# Designing a Minibinder Against a DUF402 Domain

## The target and its site

The target was a DUF402 domain-containing protein, from a family named for a domain of unknown function; the sequence may be one domain of it.

Target sequence: MNKLLTSKIEIIERKIRYNSTIVDHNCLLLEKQSQSIVLFHEVQYSFTMTANDTKLTIPKGSYTIAYYWRDRPYNLYVWRDIKGKYLGSYFNIVKNTQIKDEVVSFEDLIIDIMVLPNGEYFILDEDELPEPLGNFEGGYVKKALYELKEIIQKELPPIVLETARVRRK

The binder was a 72-residue minibinder that presented helix 1 and helix 3 to the target. Its site had a greasy strip on a target helix, P157, P158, V160 and L161, bordered by basic residues: R80, K83 and K85 on one side, K154 and R165 on the helices. E162 was an acidic exception, and N118 and G119 lay at one edge.

Starting design: QEEIDEEADEDREAYIADLEPFIEWLLRNGYNRRIRAEAEKVLAALATTSFSAREIDRLIDELIDAYRRYAQ

The predicted pose of the binder on its target:
């Protein structure tokens, strides 16, 4: 069953960057629970992420299935191309996730994790930290990274499999 | 007659074609024998033309359930 066809409810994703600038994206609501929410949006322009010698390109027309939790130090994007092919996953390290009626907001803590379809992952933007990772945010980000290693192995696969059922329309 | 919606048929074929490399990755990670057994069932179904998308979806549900039960 195509979950996107049953929802027209719009929710704003609000990212508060570490420099305090705000980025809003219009999304569609796919699922909402007391402590979590799942949103959908279409990728409007092609972009490429690079980690060392590895590149991941997300073409225009791809879609994002985005997962947010009130009580976790991360959120999760799963990307699929226009044909439904799994392109990869992306964890943002965050704090203060708030799920409200029309807005999901969070404070971005610079560090992101890119996960390839083969399970290989890369920590992004470590060079942008204002201090060493072990001290940054009192060690909160380092702790979150530690937890994510297990999440990638144990929780990410069934999530990726579930996104295979979400279609654009 | 067995008229299949061409749009749904194309979506199913794209969905099926994408799953095999991902399931192979799950098998190579050697996580838990119960999870691997369910992943092997999905991979085997993908290798034949006799399984419908709905039947493959059911096998995927069992694989997801295995993760929830045994990935601790």
């Amino acid at each position: 069953m195509n979950k996107l066809l049953t929802s027209k409810i719009e929710i704003i994703e609000r990212k508060i960057r570490y420099n305090s600038t705000i980025v809003d994206h219009n999304c569609l609501l796919l699922e909402k629970q007391s402590q979590s929410i799942v949103l959908f949006h279409e990728v409007q322009y092609s972009f490429t992420m690079t980690a060392n010698d590895t590149k991941l390109t997300i073409p225009k027309g791809s879609y994002t299935i985005a997962y947010y939790w009130r009580d976790r130090p991360y959120n999760l994007y799963v990307w699929r191309d226009i044909k439904g092919k799994y392109l990869g996953s992306y964890f943002n390290i965050v704090k203060n996730t708030q799920i409200k009626d029309e807005v999901v907001s969070f404070e971005d803590l610079i560090i992101d994790i890119m996960v390839l379809p083969n399970g290989e992952y890369f920590i992004l933007d470590e060079d942008e930290l204002p201090e060493p990772l072990g001290n940054f945010e009192g060690g909160y980000v380092k702790k979150a990274l530690y937890e994510l290693k297990e999440i990638i192995q144990k929780e990410l696969p069934p999530i990726v499999l579930e996104t295979a059922r979400v279609r654009r329309k | 007659q067995e008229e299949i919606d061409e749009e749904a048929d194309e979506d199913r074929e794209a969905y099926i074609a994408d799953l095999e490399p991902f399931i192979e990755w799950l098998l190579r990670n050697g996580y838990n024998r119960r999870i691997r057994a369910e992943a092997e069932k999905v991979l085997a179904a993908l290798a034949t033309t006799s399984f419908s998308a709905r039947e493959i979806d059911r096998l995927i549900d069992e694989l997801i359930d295995a993760y929830r039960r045994y990935a601790q």

In this design, F22, W25 and L26 of helix 1 and I60, L63, I64 and Y67 of helix 3 covered the greasy strip. Around them, E7, D11, D18 and D61 formed salt bridges with K169, R167, R80 and R165, and R68 paired with E162.

All structures and outcomes here were computed, not measured, so experiments might disagree. Each round was compared with the working design, the best so far.

## F22 and D61, one residue on each helix

Round 1 made F22L/D61E. It was a poorer predicted binder, so the working design stayed as it was. F22 had packed against the target's Y86, P157, V160 and L161; L22 kept only Y86 and V160. E61 held the salt bridge to R165 and also packed against it, while E7 lost K169 and A71 lost K154. Leucine's smaller, non-aromatic side chain probably covered less of the greasy strip.

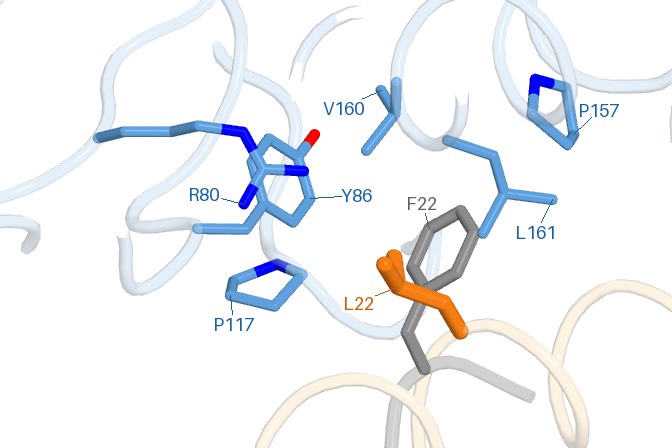
F22L is shown with the old side chain in gray, the new one in orange and target residues, including Y86, P157, V160 and L161, in blue. Here and below, any dashes link polar atoms that lie close in one sampled model; the text goes by what most predictions agree on, which may be fewer bonds.

Round 2 made D11W/F22W/D61L. The mutations were predicted to impair binding, and the starting design was kept. D11 and D61 had formed salt bridges with R167 and R165, and F22 had sat on the greasy strip. The new pose was too uncertain to read contacts from, but neither tryptophan nor leucine carries the negative charge that had faced those arginines, a likely cost.

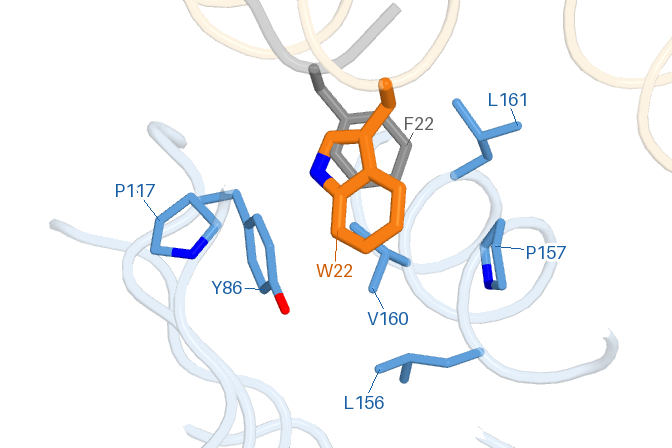
F22W is shown with Y86, P157, V160 and L161 of the target.

## The helix 3 face

Round 3 made I60W/Y67D/A71D. The modelled interface deteriorated badly, and the working design did not change. I60 had touched L161, Y67 had covered P157 and P158, and A71 had rested on K154. The replacement contacts could not be placed reliably. A plausible problem was D67, which put a small charged group where an aromatic ring had met two prolines.

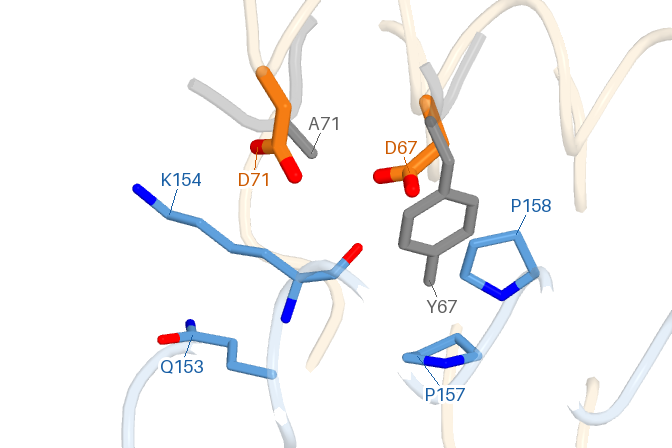
Y67D and A71D are shown near K154, P157 and P158, with the variant laid onto the earlier design's pose.

Round 4 made A14L/L19Y/I64M. Together they were predicted to destabilize the complex strongly, and they were dropped. A14 had sat against K83, L19 had made only slight contact with L161, and I64 had packed on P158 and L161. With no dependable new pose, the cause stayed open; leucine's extra bulk at 14 may have been hard to fit.

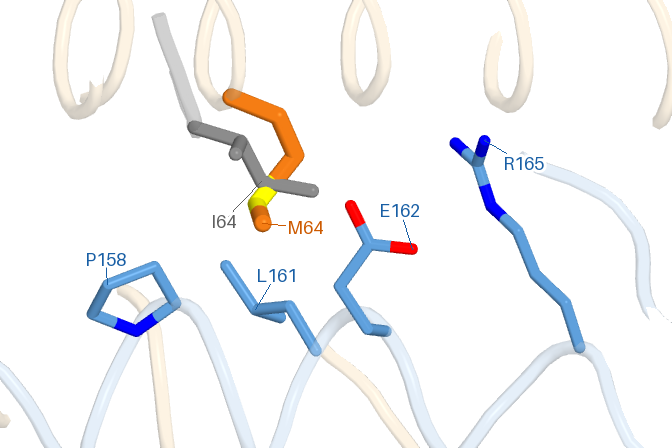
I64M is shown with P158, L161, E162 and R165 of the target.

Round 5 made L63F/Y67F. The predicted effect was strongly negative, so neither mutation was carried forward. L63 had packed on L161, and Y67 on P157 and P158. Y67F removed only a hydroxyl, whereas L63F added a bulky ring, which perhaps crowded L161. The uncertain model could not settle which mattered more.

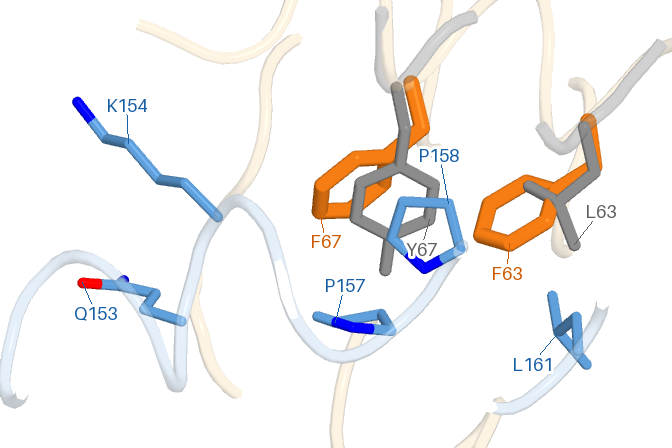
Y67F and L63F are shown with K154, P157, P158 and L161 of the target.

Round 6 made D61N/L63M. This was a poorer predicted binder, and the starting design remained the reference. D61 had formed a salt bridge with R165, and L63 had packed on L161. Although the new contacts were unclear, neutral asparagine cannot form a salt bridge, which probably weakened the pairing with R165.

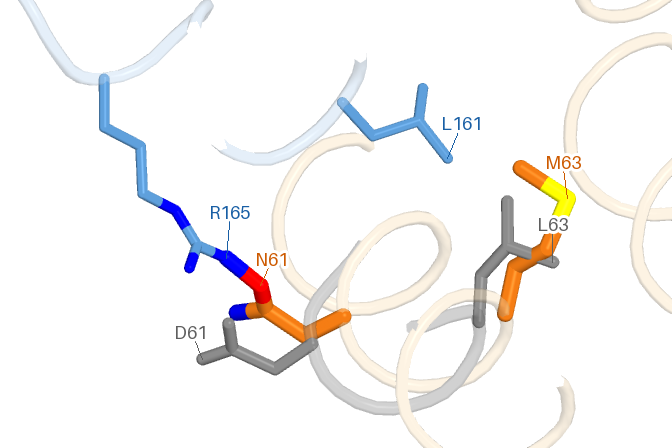
D61N and L63M are shown with L161 and R165 of the target.

## Both helices against the greasy strip

Round 7 made A14L/I64L/R68N. The modelled interface deteriorated, and the working design stood. A14 had met K83, I64 had packed on P158 and L161, and R68 had formed a salt bridge with E162, the acidic residue of the site. The new arrangement was not resolved with confidence, but N68 had no positive charge to offer E162, a probable loss.

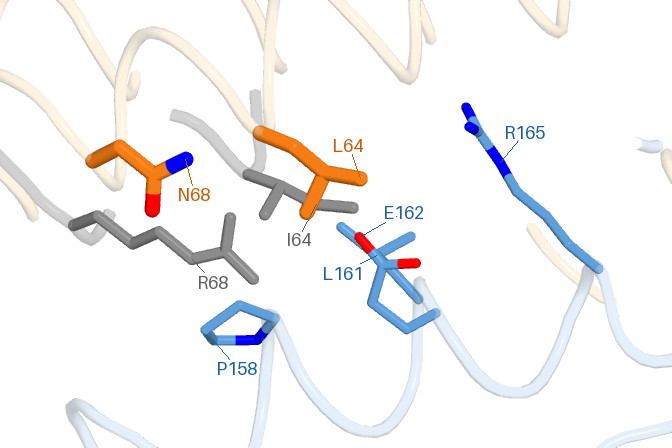
I64L and R68N are shown with P158, L161, E162 and R165 of the target.

Round 8 made L19F/L63F/I64V. It was predicted to impair binding and was not kept. All three original residues had faced L161, L19 only lightly, and I64 had also covered P158. The mutations enlarged two side chains and trimmed the third, so a poorer fit around L161 is a reasonable guess, though the model gave no trustworthy contacts to confirm it.

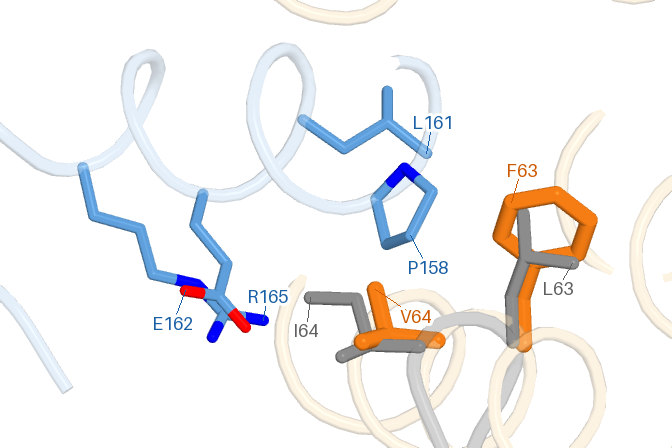
I64V and L63F are shown with P158, L161, E162 and R165 of the target.

Round 9 made A14Y/D18Q/I64H. The trio was predicted to destabilize the complex, and the working design was retained. A14 had touched K83. D18 had formed a salt bridge with R80, packed on K85 and made a side-chain hydrogen bond to the backbone of Y86. I64 had packed on P158 and L161. The new contacts were unreadable; polar histidine was probably a poor match for I64's greasy surroundings.

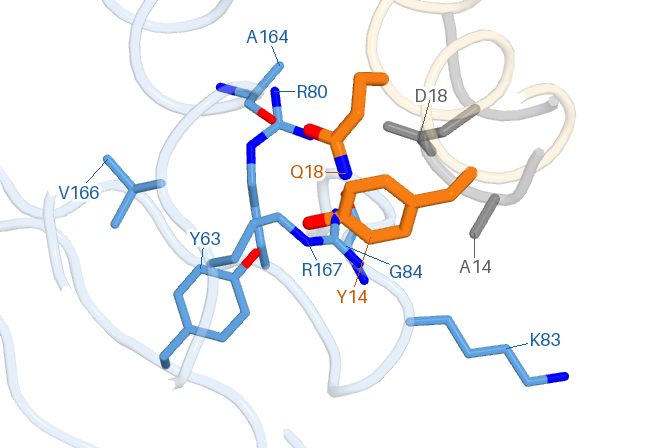
D18Q and A14Y are shown near R80, K83, G84 and A164, with the variant laid onto the earlier design's pose.

Round 10 made A14G/I23T/L26K. A much poorer predicted binder resulted, and the starting design was still the one to beat. A14 had packed on K83, I23 had brushed L161, and L26 had covered P157. No firm pose emerged, but K26 placed a charge, and T23 a polar group, where greasy side chains had been, which likely suited this surface badly.

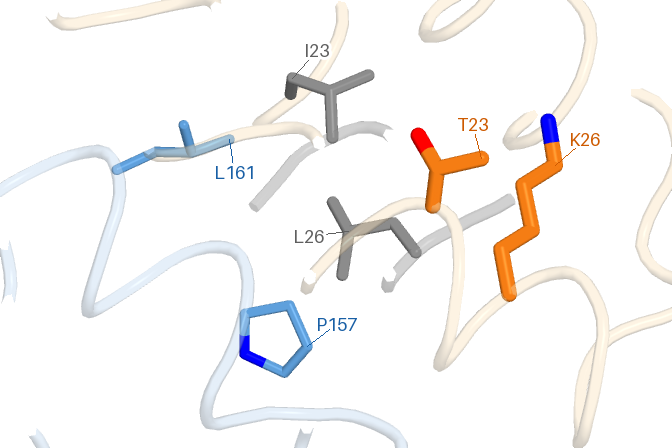
L26K and I23T are shown with P157 and L161 of the target.

## Y67 and the outer contacts

Round 11 made D11N/Y15Q/Y67I. The predicted effect was strongly negative, leaving the working design in place. D11 had paired with R167, Y15 had packed on A164, and Y67 had covered P157 and P158. The model did not define what replaced these contacts. Isoleucine is greasy but has no ring, so it may have covered the prolines less well.

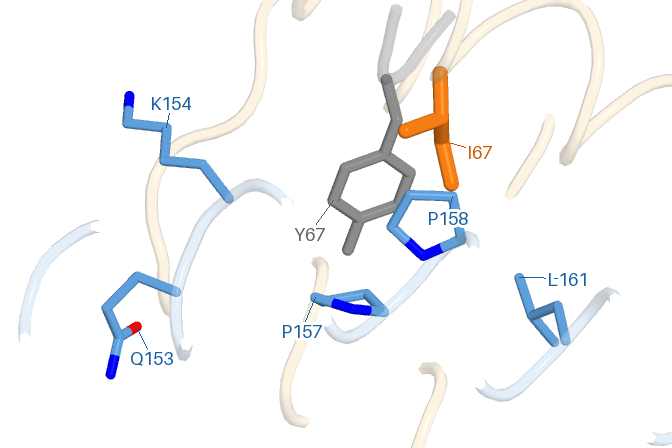
Y67I is shown with K154, P157, P158 and L161 of the target.

Round 12 made E7L/Y67V. These mutations were predicted to impair binding severely, and both were discarded. E7 had formed a salt bridge with K169, and Y67 had lain against P157 and P158. The new contacts were again in doubt; valine, much smaller than tyrosine, probably left the prolines more exposed.

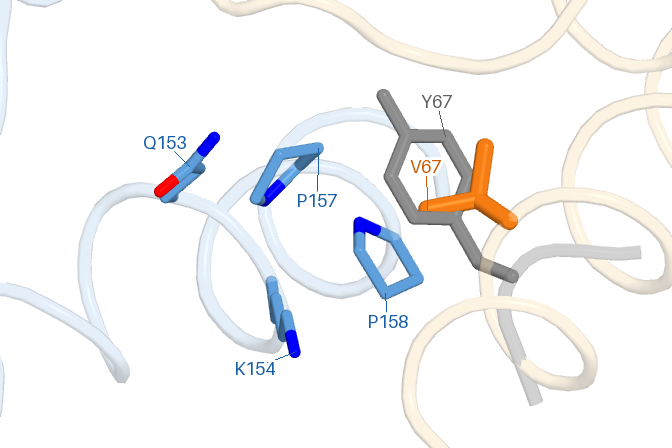
Y67V is shown with K154, P157 and P158 of the target.

Round 13 made E7Q/Y31E/I60L. Predicted binding was essentially unchanged, and the starting design was kept. Q7 no longer held K169, E31 no longer packed on Q153 and K154, and L60 grazed L161 and R165. D11 lost its salt bridge with R167, and Q72 its backbone hydrogen bond to K154. In exchange, I64 reached E162 and Y70 packed on K154, gains that may have offset the losses.

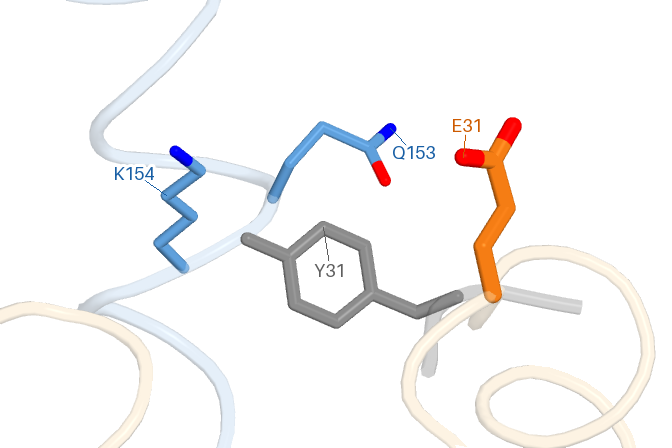
Y31E is shown with Q153 and K154 of the target.

## Helix 1 beside N118 and Y86

Round 14 made E13R/W25H/A71E. The modelled interface improved, and this became the working design. W25 had packed on N118, G119 and P157; H25 gave up P157 but made a side-chain hydrogen bond to the backbone of N118. Neither residue 13 nor E71 had a steady contact. R12 gained a hydrogen bond to the backbone of A164 but sat near the like charge of R165, and Y15 gained one to Y63. E7, D11 and D18 lost their salt bridges. H25's polar contact may have helped, but the contacts do not fully explain the gain.

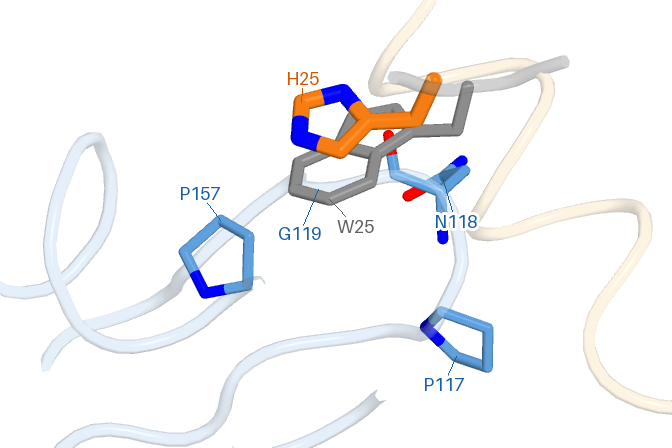
W25H is shown with P117, N118, G119 and P157 of the target.

Round 15 made D11Q/F22L on that new background. The result was a far poorer predicted binder, so the H25 design carried on. D11 no longer had a steady contact to lose, whereas F22 packed on Y86, P117, P157 and V160. The new pose was unreliable, but the loss of F22's larger aromatic surface is the likelier cause, in keeping with the first round.

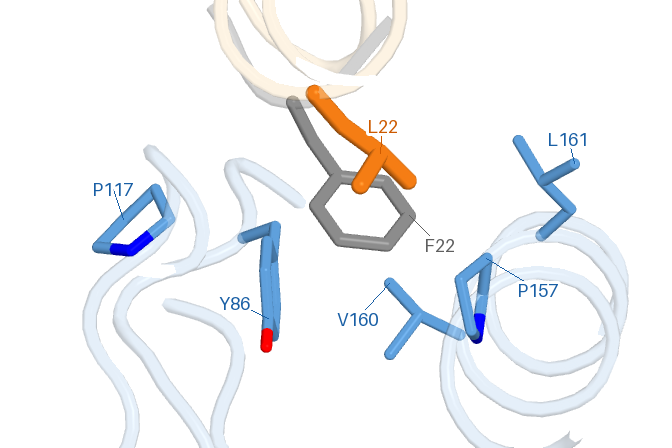
F22L is shown with Y86, P117, P157, V160 and L161 of the target.

## The charged positions 18 and 61

Round 16 made D18T/D61E. It was predicted to stabilize the complex by a large margin and became the working design. D18 had by then been left with only its packing on K85; T18 packed on G84 instead, and its backbone hydrogen-bonded to R80. E61 kept the salt bridge with R165 and added packing against it, perhaps because glutamate is longer than aspartate. R12 moved away from R165's like charge, while F22 lost P117. The two mutations were not separated, so neither can claim the gain.

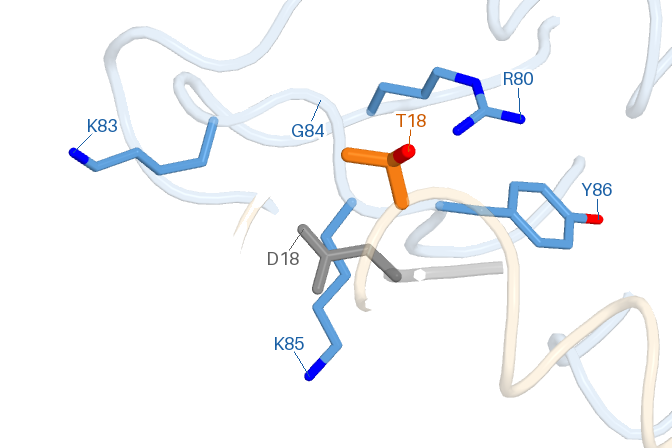
D18T is shown with R80, K83, G84, K85 and Y86 of the target.

## The rim: A14, N29 and residue 71

Round 17 made A14I/N29Y. The modelled interface deteriorated sharply, and the T18/E61 design was kept. Neither position had a steady target contact before or after. The one recorded loss was L26's packing on L161, which seems too little to explain so large a drop.

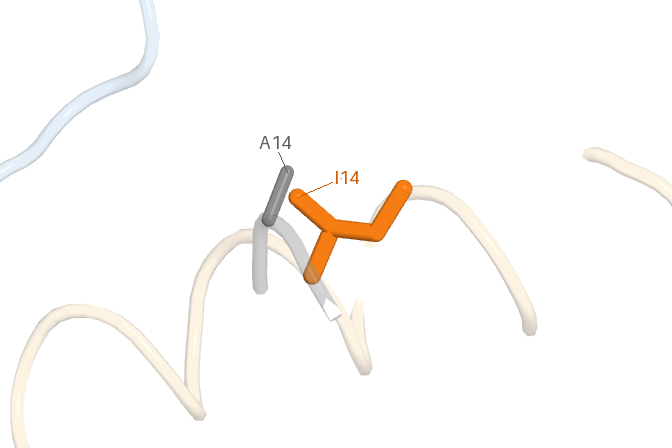
A14I is shown alone, as no target residue is close enough to be drawn.

Round 18 made R28N/N29Y/E71A. It was predicted to impair binding, and the working design again went unchanged. Positions 28 and 29 had no steady contact in either version. E71 had only grazed K154, while A71 packed on it, so the contacts do not account for the decline.

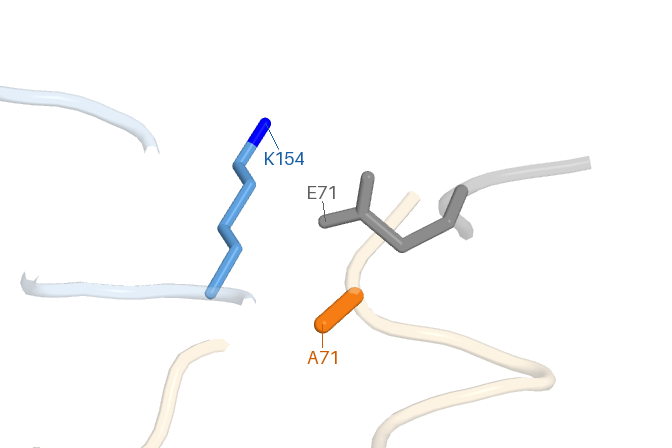
E71A is shown with K154 of the target, with the old binder laid onto the new pose.

## The final interface

The best design overall was the one from round 16, a far better predicted binder than the start. It carried E13R/D18T/W25H/D61E/A71E.

Final design: QEEIDEEADEDRRAYIATLEPFIEHLLRNGYNRRIRAEAEKVLAALATTSFSAREIDRLIEELIDAYRRYEQ

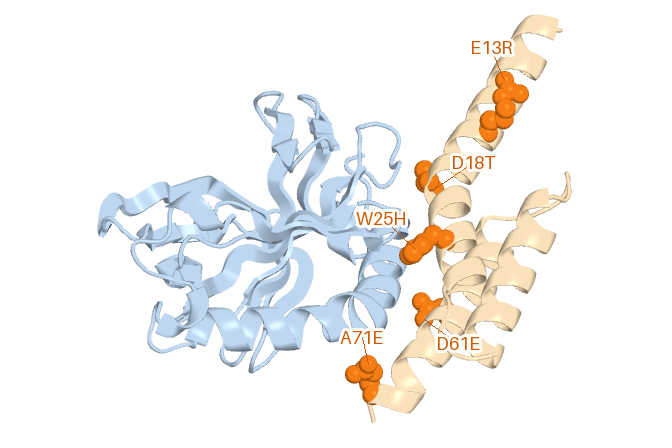
The whole final complex is shown with the target in pale blue, the binder in pale orange and the side chains that differ from the start as orange spheres.

## What this target wants from a binder

The predictions favor a greasy core over P157, P158, V160 and L161, supplied by F22, I23, L26, L63, I64 and Y67. Position 22 favors a large aromatic: F22L lost in both rounds that included it, and F22W lost in its only one. Position 67 favors tyrosine, since D, F, I and V all appeared in losing rounds. L63 and I64 are also best left alone: even greasy substitutes there came with losses. Every one of these mutations had partners, so the evidence is consistent rather than conclusive.

Around the core, charge should complement the target. An acid at 61 suits R165: E61 is in the best design, while the neutral L61 and N61 appeared only in losing rounds. R68 suits E162, though it was tested only once. The salt bridges of E7, D11 and D18 look less essential, because the design improved without them. At 18, T is favored alongside E61, and at 25, H is favored for its hydrogen bond at N118, each with its partners' help unresolved.

What to avoid is a charged or polar side chain facing the greasy strip, as with I23T, L26K, I64H and Y67D. Changes at A14 also deserve caution, since G, L, I and Y all came in losing combinations, as does N29Y, which lost twice without a contact to explain why.